Designing a minibinder against a bacterial DUF1330 protein

The target is a bacterial DUF1330 domain-containing protein.

Target sequence: MHQTKYYAVAEIDIVDAGWIPDYVREVTRLVEQHGGRYLARTADIEKVEGERSAPGIFLIIEWPSRDAAMTFYESDAYRPYRESRWQGARSEFALVAGEDAGKAARMG

Starting binder sequence: LEELIERLEERFRGKDFIPWMILANLKKIVRKGEASEEDLRKARIYQEAAELLPPKDEELRFFKRIVRRAYERIRELAEEARRRRGR

The two are predicted to dock like this:
Amino acid sequence: MHQTKYYAVAEIDIVDAGWIPDYVREVTRLVEQHGGRYLARTADIEKVEGERSAPGIFLIIEWPSRDAAMTFYESDAYRPYRESRWQGARSEFALVAGEDAGKAARMG
Amino acid sequence: LEELIERLEERFRGKDFIPWMILANLKKIVRKGEASEEDLRKARIYQEAAELLPPKDEELRFFKRIVRRAYERIRELAEEARRRRGR
């Protein structure tokens, strides 16, 4: 049985800048140490439709499992960086299963 | 100004995430040719972020100057919008 990959999807708008240099450096290390892989970490975001403004920064991090992602997210090592991000940014952060629950062949 | 931002953007993209991210977001506002109060608030944050970067070389010192110019332009645009509304 293949283990389902999970994807952390985050939209970030900064509120202040003081946390960012240490966060980028140290959190990249922590993510990779826990098995995550950055697929996107970018400001090149084009709003194609919708009423919400595009975020300033968009991330997609691939995880080998839900447990790997949550172990990172809840880890003592990440906690001070998580808290700095909470204070210094407005963010939406979701963990999405890497599945196609809407397979068209079963609808036909 | 937009052209200078674009040329700097190209130099940092793929090399230094933070300066690139700042330029990319400021460029979006400058390119519009108008600025809301929210745009001005964001531009101030990006200008402050740029000021926190150590001026390690001439490229980063130039970057900081261009960011200040972008912020000043956005402030002008926001002030113009206020005058039209406050009349």
């Amino acid at each position: 049985m293949h283990q389902t990959k999970y994807y952390a999807v985050a939209e970030i708008d900064i509120v202040d800048a003081g946390w960012i240099p240490d966060y980028v450096r140290e959190v990249t290390r922590l993510v990779e140490q826990h098995g995550g892989r950055y697929l996107a970490r970018t400001a090149d975001i084009e709003k194609v439709e919708g009423e919400r403004s595009a975020p300033g920064i968009f991330l997609i991090i691939e995880w080998p499992s839900r447990d790997a992602a949550m172990t990172f997210y809840e880890s003592d090592a990440y906690r001070p960086y998580r808290e700095s991000r909470w204070q210094g940014a407005r963010s939406e952060f979701a963990l999405v299963a890497g599945e196609d629950a809407g397979k068209a062949a079963r609808m036909g | 100004l937009e052209e200078l931002i674009e040329r700097l953007e190209e130099r940092f993209r793929g090399k230094d995430f933070i300066p690139w991210m700042i330029l990319a977001n400021l460029k979006k506002i400058v390119r519009k040719g108008e600025a809301s109060e929210e745009d001005l608030r964001k531009a101030r944050i990006y200008q402050e972020a740029a000021e926190l970067l150590p001026p390690k070389d001439e490229e980063l010192r130039f970057f900081k100057r261009i960011v200040r110019r972008a912020y000043e332009r956005i402030r002008e645009l926001a002030e113009e919008a206020r005058r039209r509304r406050g009349r």

All structures and binding effects described here are computed rather than measured.

Swapping K28M, A49R and L52F into the binder would impair recognition of the target. True? True, predicted recognition falls sharply. In the starting binder, K28 hydrogen-bonds to the backbone of target A43, A49 grazes target A17, and L52 rests against it. The candidate cannot be placed reliably on the target, but methionine cannot donate lysine's hydrogen bond, and arginine may be a poor neighbour for nonpolar A17.

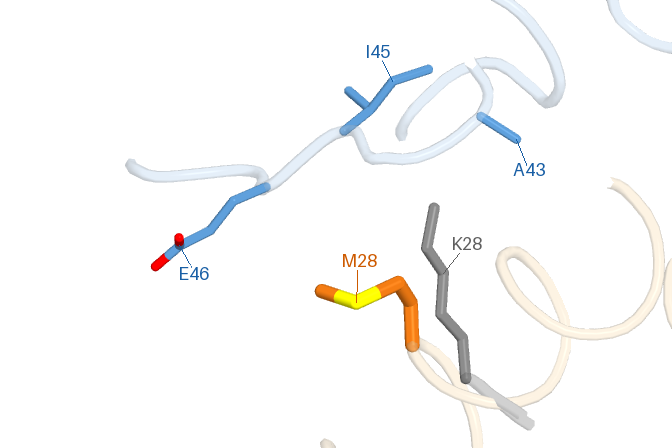
K28M near target A43, I45 and E46, with the old side chain gray, the new one orange and target residues blue. In every panel, a dashed line is a polar contact in that particular model; some don't hold up in repeat predictions, and the text doesn't count them.

Does a candidate with R13V, F17M and E48Q bind better or worse than the starting design? Far worse, by prediction, with no clear binding position. Binder R13 normally forms a salt bridge with target D44, F17 lies against target R41 and T42, and E48 brushes target A17. Losing the charge pair or the flat aromatic ring could account for the drop.

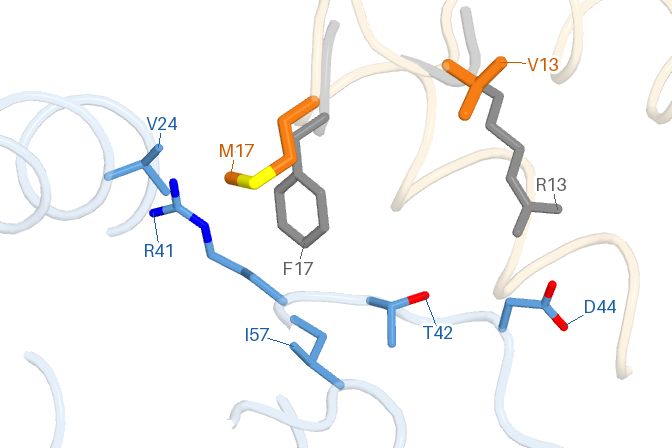
F17M and R13V near target V24, R41, T42, D44 and I57.

Would you call I45G with A49I a gain or a loss for binding? Seemingly a large loss, as modelled. On the binder's third helix, I45 covers target I14 and V15, and glycine has no side chain to do that job. With the candidate's placement uncertain, any contribution from the larger residue 49 beside target A17 stays hidden.

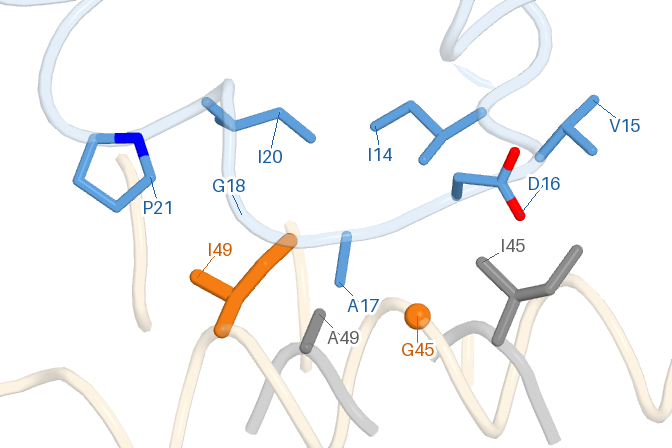
I45G and A49I near target I14, V15, A17, I20 and P21.

Is it true that F17T with I18Y would weaken recognition? Yes, it is predicted to weaken greatly, and no dependable complex emerges. On the binder's second helix, F17 meets target R41 and T42, while I18 meets target I20 and P21. Shrinking one and enlarging the other, with a hydroxyl added to each, probably spoils the fit.

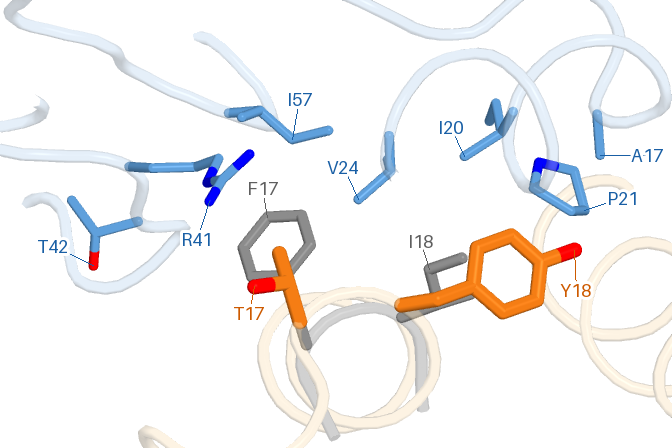
I18Y and F17T near target I20, P21, R41 and T42.

Suppose you order K28L, R41Q and I45L together: is binding better or worse? Expected binding is much worse. Binder R41 sits near target R90, so glutamine should relieve a repulsion. However, leucine at 28 cannot hydrogen-bond to target A43, and leucine at 45 offers target I14 and V15 a different shape. The new contacts are too uncertain to single out a cause.

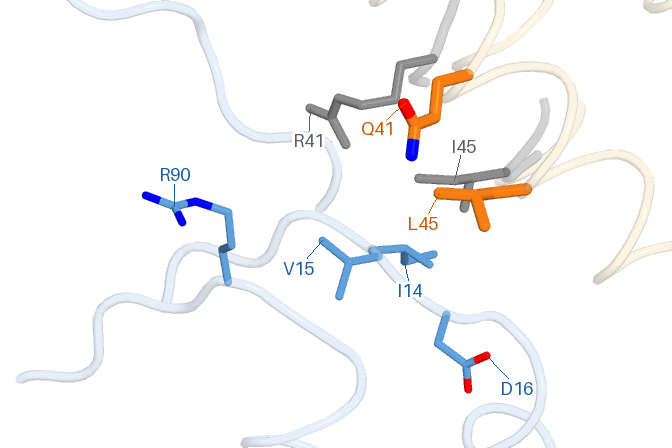
I45L and R41Q near target I14, V15, D16 and R90.

Is E48D with A49L a gain or a loss? A large predicted gain, making this the best design so far. Where binder A49 only grazes target A17, L49 settles against A17, I20 and P21. Binder D48, like the glutamate before it, just brushes A17. Elsewhere, binder M21 picks up target I14, while Y46 eases off it and I18 loses target P21. Leucine covering a nonpolar patch is the likely explanation, though the swaps are not tested separately. Both carry forward.

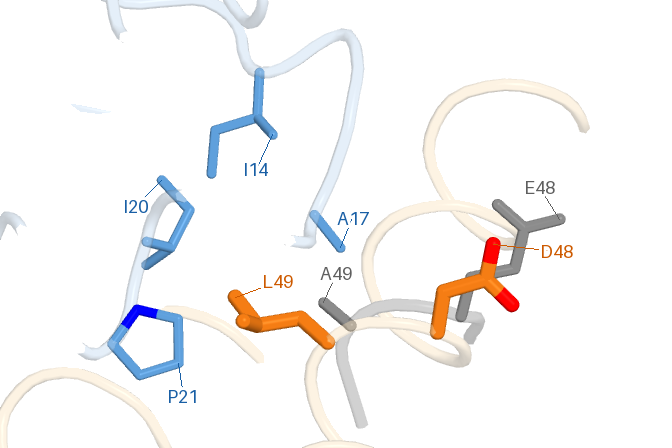
A49L and E48D near target I14, A17, I20 and P21.

Adding F17Q, A24F and K28F would impair recognition. True? True, and severely so in the prediction, which finds no trustworthy arrangement. Glutamine removes the ring lying against target R41. Binder A24 and K28 both face target A43, where bulky phenylalanines may crowd the surface while giving up lysine's backbone hydrogen bond.

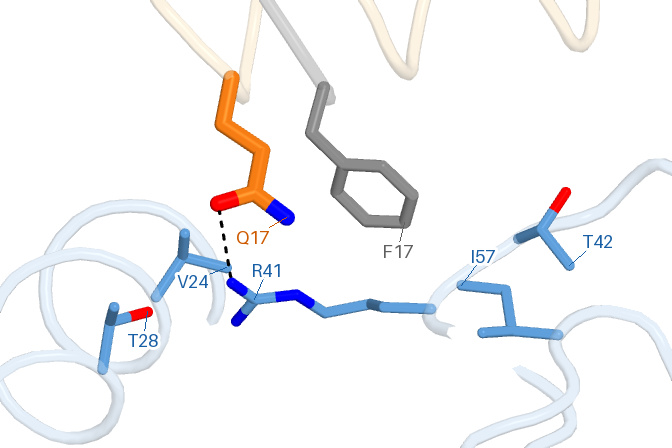
F17Q near target V24, T28, R41, T42 and I57.

Does a candidate with W20N, S36T and L60M bind better or worse than the best design so far? Better; modelled binding improves, and all three swaps are kept. Binder W20 lies across target T42, A43 and D44, whereas N20 makes no lasting contact. Meanwhile, binder F17 adds target V24, T42 and I57. Perhaps removing the big tryptophan lets this ring sit more snugly. Binder positions 36 and 60 stay off the target before and after, but could contribute indirectly.

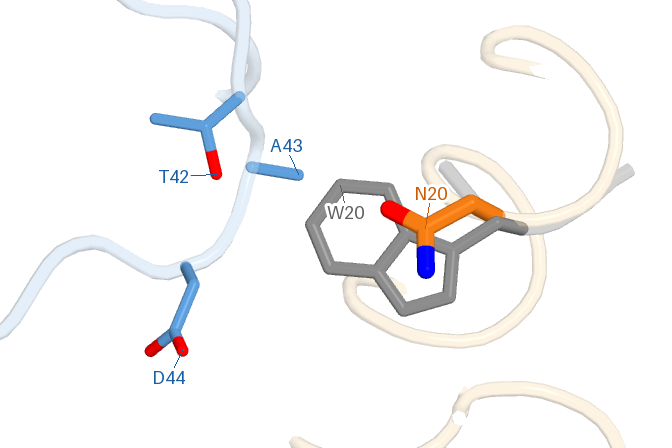
W20N near target T42, A43 and D44.

Would F17Y with N25Q be a gain or a loss, in your view? The prediction is a heavy loss. Binder Q25 keeps the hydrogen bond to the backbone of target G56 and also reaches A43. Binder Y17 holds target V24 and R41 but loses T42 and I57, while binder I18 and A24 lose target I20 and A43, respectively. The extra hydroxyl may keep the ring from seating fully.

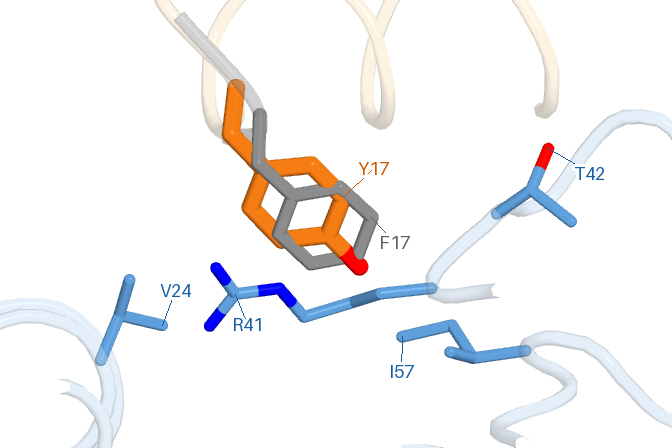
F17Y near target V24, R41, T42 and I57.

True or false: R13Y with D48F would harm recognition? True, computed recognition is far poorer, with no settled binding position. Tyrosine cannot replace binder R13's salt bridge to target D44. Binder D48 hardly reaches target A17, so phenylalanine there may leave a greasy ring in water.

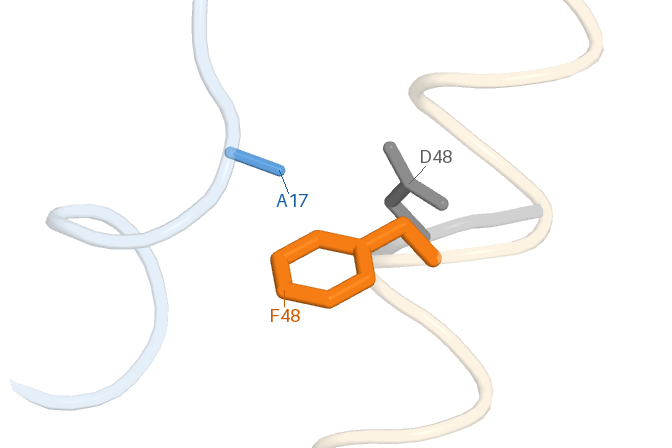
D48F near target A17.

If you order I45M, Y46F and D48I, should you expect better or worse binding? Much worse, according to the prediction. Binder M45 keeps target I14, V15 and D16 and adds A17. Residue 46 still skims target I14 but no longer G56, residue 48 leaves the target, and binder L52 loses target A17 and P21. The longer methionine may reach further at L52's expense, though the other swaps could also be responsible.

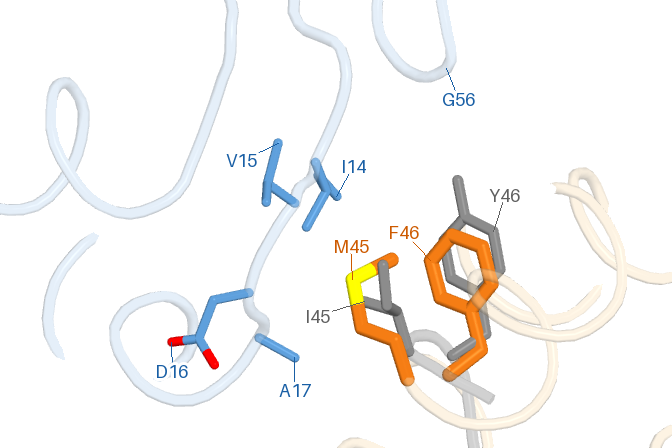
I45M and Y46F near target I14, V15, D16, A17 and G56.

Does M21R with L49V amount to a gain or a loss? Seemingly a major loss in predicted binding, with no reliable complex. Binder M21 nestles among target I14, A43 and I57, a nonpolar spot where burying arginine's charge is probably costly. Valine may also be too short to span target A17, I20 and P21 as L49 does.

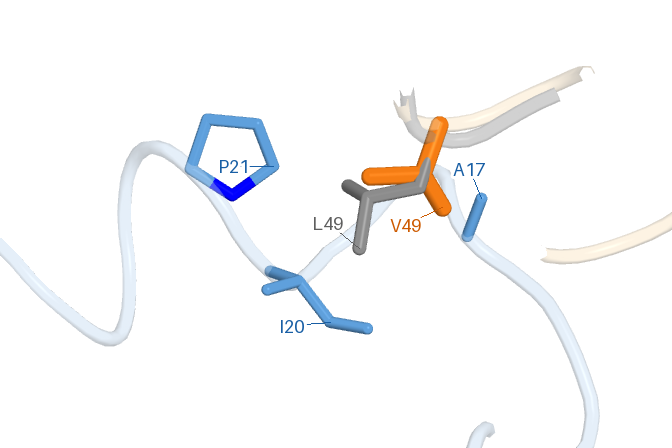
L49V near target A17, I20 and P21, with the candidate overlaid on the earlier design's pose.

F17L with N25T would impair recognition. Is that so? It is; predicted recognition declines. Binder L17 retains target R41 but loses V24, T42 and I57. Binder T25 gives up the hydrogen bond to target G56 and merely brushes A43. Binder M21 also loses target I14, and binder E9 comes near the like-charged target D44. Both replacements seem to lack the reach of the originals.

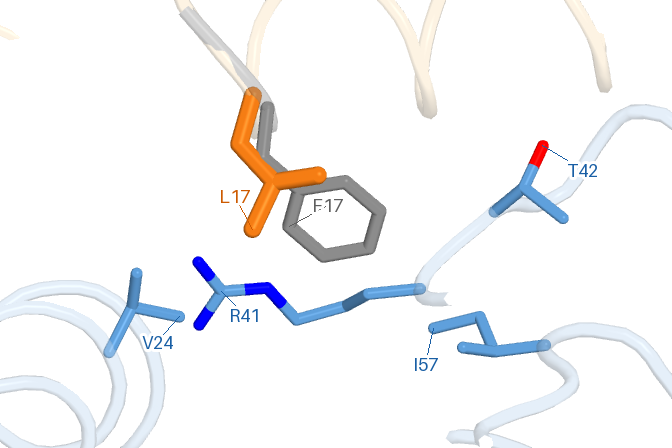
F17L near target V24, R41, T42 and I57.

Is a candidate carrying R13M and M21R a better or worse binder than the best design so far? Far worse, as computed, and its position on the target is unresolved. The swaps remove a positive charge that pairs with target D44 and introduce one among nonpolar target I14, A43 and I57. Either could do the damage.

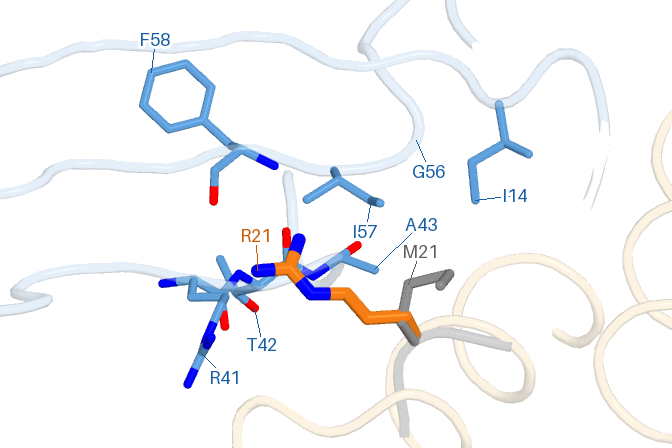
M21R near target I14, A43 and I57, with the candidate overlaid on the earlier design's pose.

Would you count M21Y, I45F and L52Y as a gain or a loss? A steep predicted loss. Aromatic rings replace binder M21 against target I14, A43 and I57, binder I45 against target I14, V15 and D16, and binder L52 against target A17 and P21. No credible fit emerges, perhaps because these close contacts leave little room for added bulk.

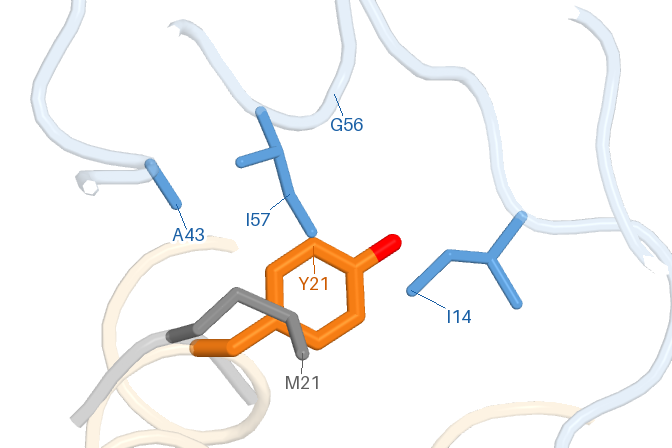
M21Y near target I14, A43, G56 and I57.

Is it true that F17Y, K28I and R41H would hurt recognition? Yes, modelled recognition suffers greatly. Binder Y17 again keeps target V24 and R41 without T42 and I57, and binder I18 again loses target I20. That repetition casts suspicion on the tyrosine, although binder I28 also forfeits the hydrogen bond to target A43. Binder residue 41, previously out of contact, gains only a glancing touch on target V15.

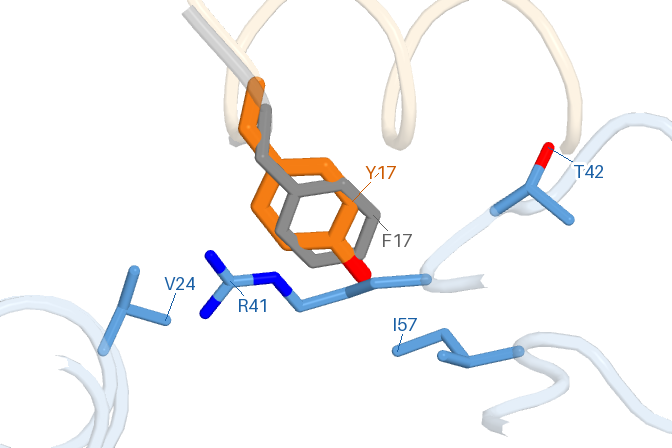
F17Y near target V24, R41, T42 and I57.

Would ordering L49D with L53I get you a better or worse binder? Expected binding is much worse. Binder D49 contacts target D16 and A17 and hydrogen-bonds to the A17 backbone, but abandons I20 and P21. Binder residue 53 loses its faint touch on target P21. Elsewhere, binder I18 gains target A17 and P21, and K28 gains a hydrogen bond to the backbone of target I45, while F17 loses target V24, R41 and T42. The new bonds apparently cannot repay the lost packing.

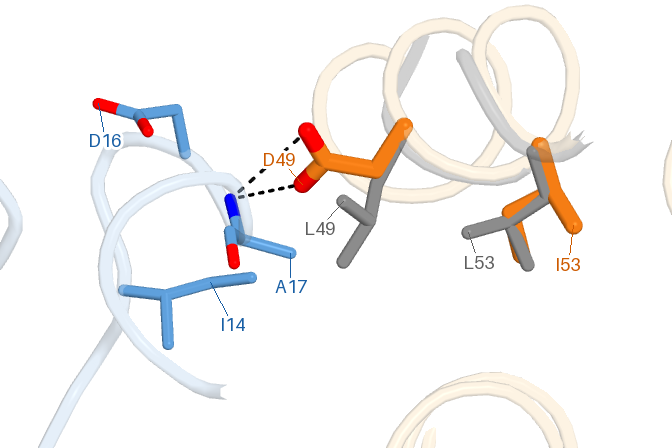
L49D and L53I near target I14, D16 and A17, with the old binder overlaid on the new pose.

The best design overall carries W20N, S36T, E48D, A49L and L60M, and is predicted to bind far better than the starting design, with a confidently modelled interface.

Final binder sequence: LEELIERLEERFRGKDFIPNMILANLKKIVRKGEATEEDLRKARIYQDLAELLPPKDEEMRFFKRIVRRAYERIRELAEEARRRRGR

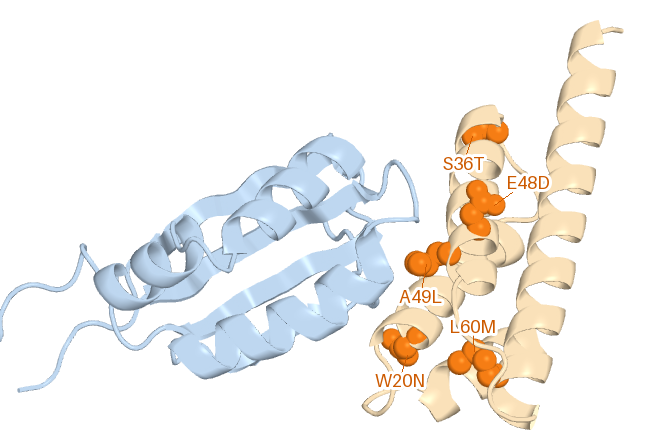
The whole final complex, with the target pale blue, the binder pale orange and side chains that differ from the start as orange spheres.

The predictions favor a binder whose second and third helices present closely fitted nonpolar side chains. On the second, that means phenylalanine at 17 against target V24, R41, T42 and I57, isoleucine at 18 against target I20 and V24, methionine at 21 among target I14, A43 and I57, and a small alanine at 24 beside target A43. On the third, it means isoleucine at 45 along target I14, V15 and D16, leucine at 49 over target A17, I20 and P21, and leucine at 52 alongside. A residue smaller than tryptophan at binder position 20 appears to suit this fit.

Around that core, the predictions favor keeping binder R13 paired with target D44, and binder N25 and K28 hydrogen-bonded to the backbones of target G56 and A43. Because the swaps come in groups, each rule is an inference. The changes to avoid appear to be removing those polar links, putting charge at binder positions 21 or 49, replacing F17 or I45 even with close relatives, and crowding the core with extra aromatic rings.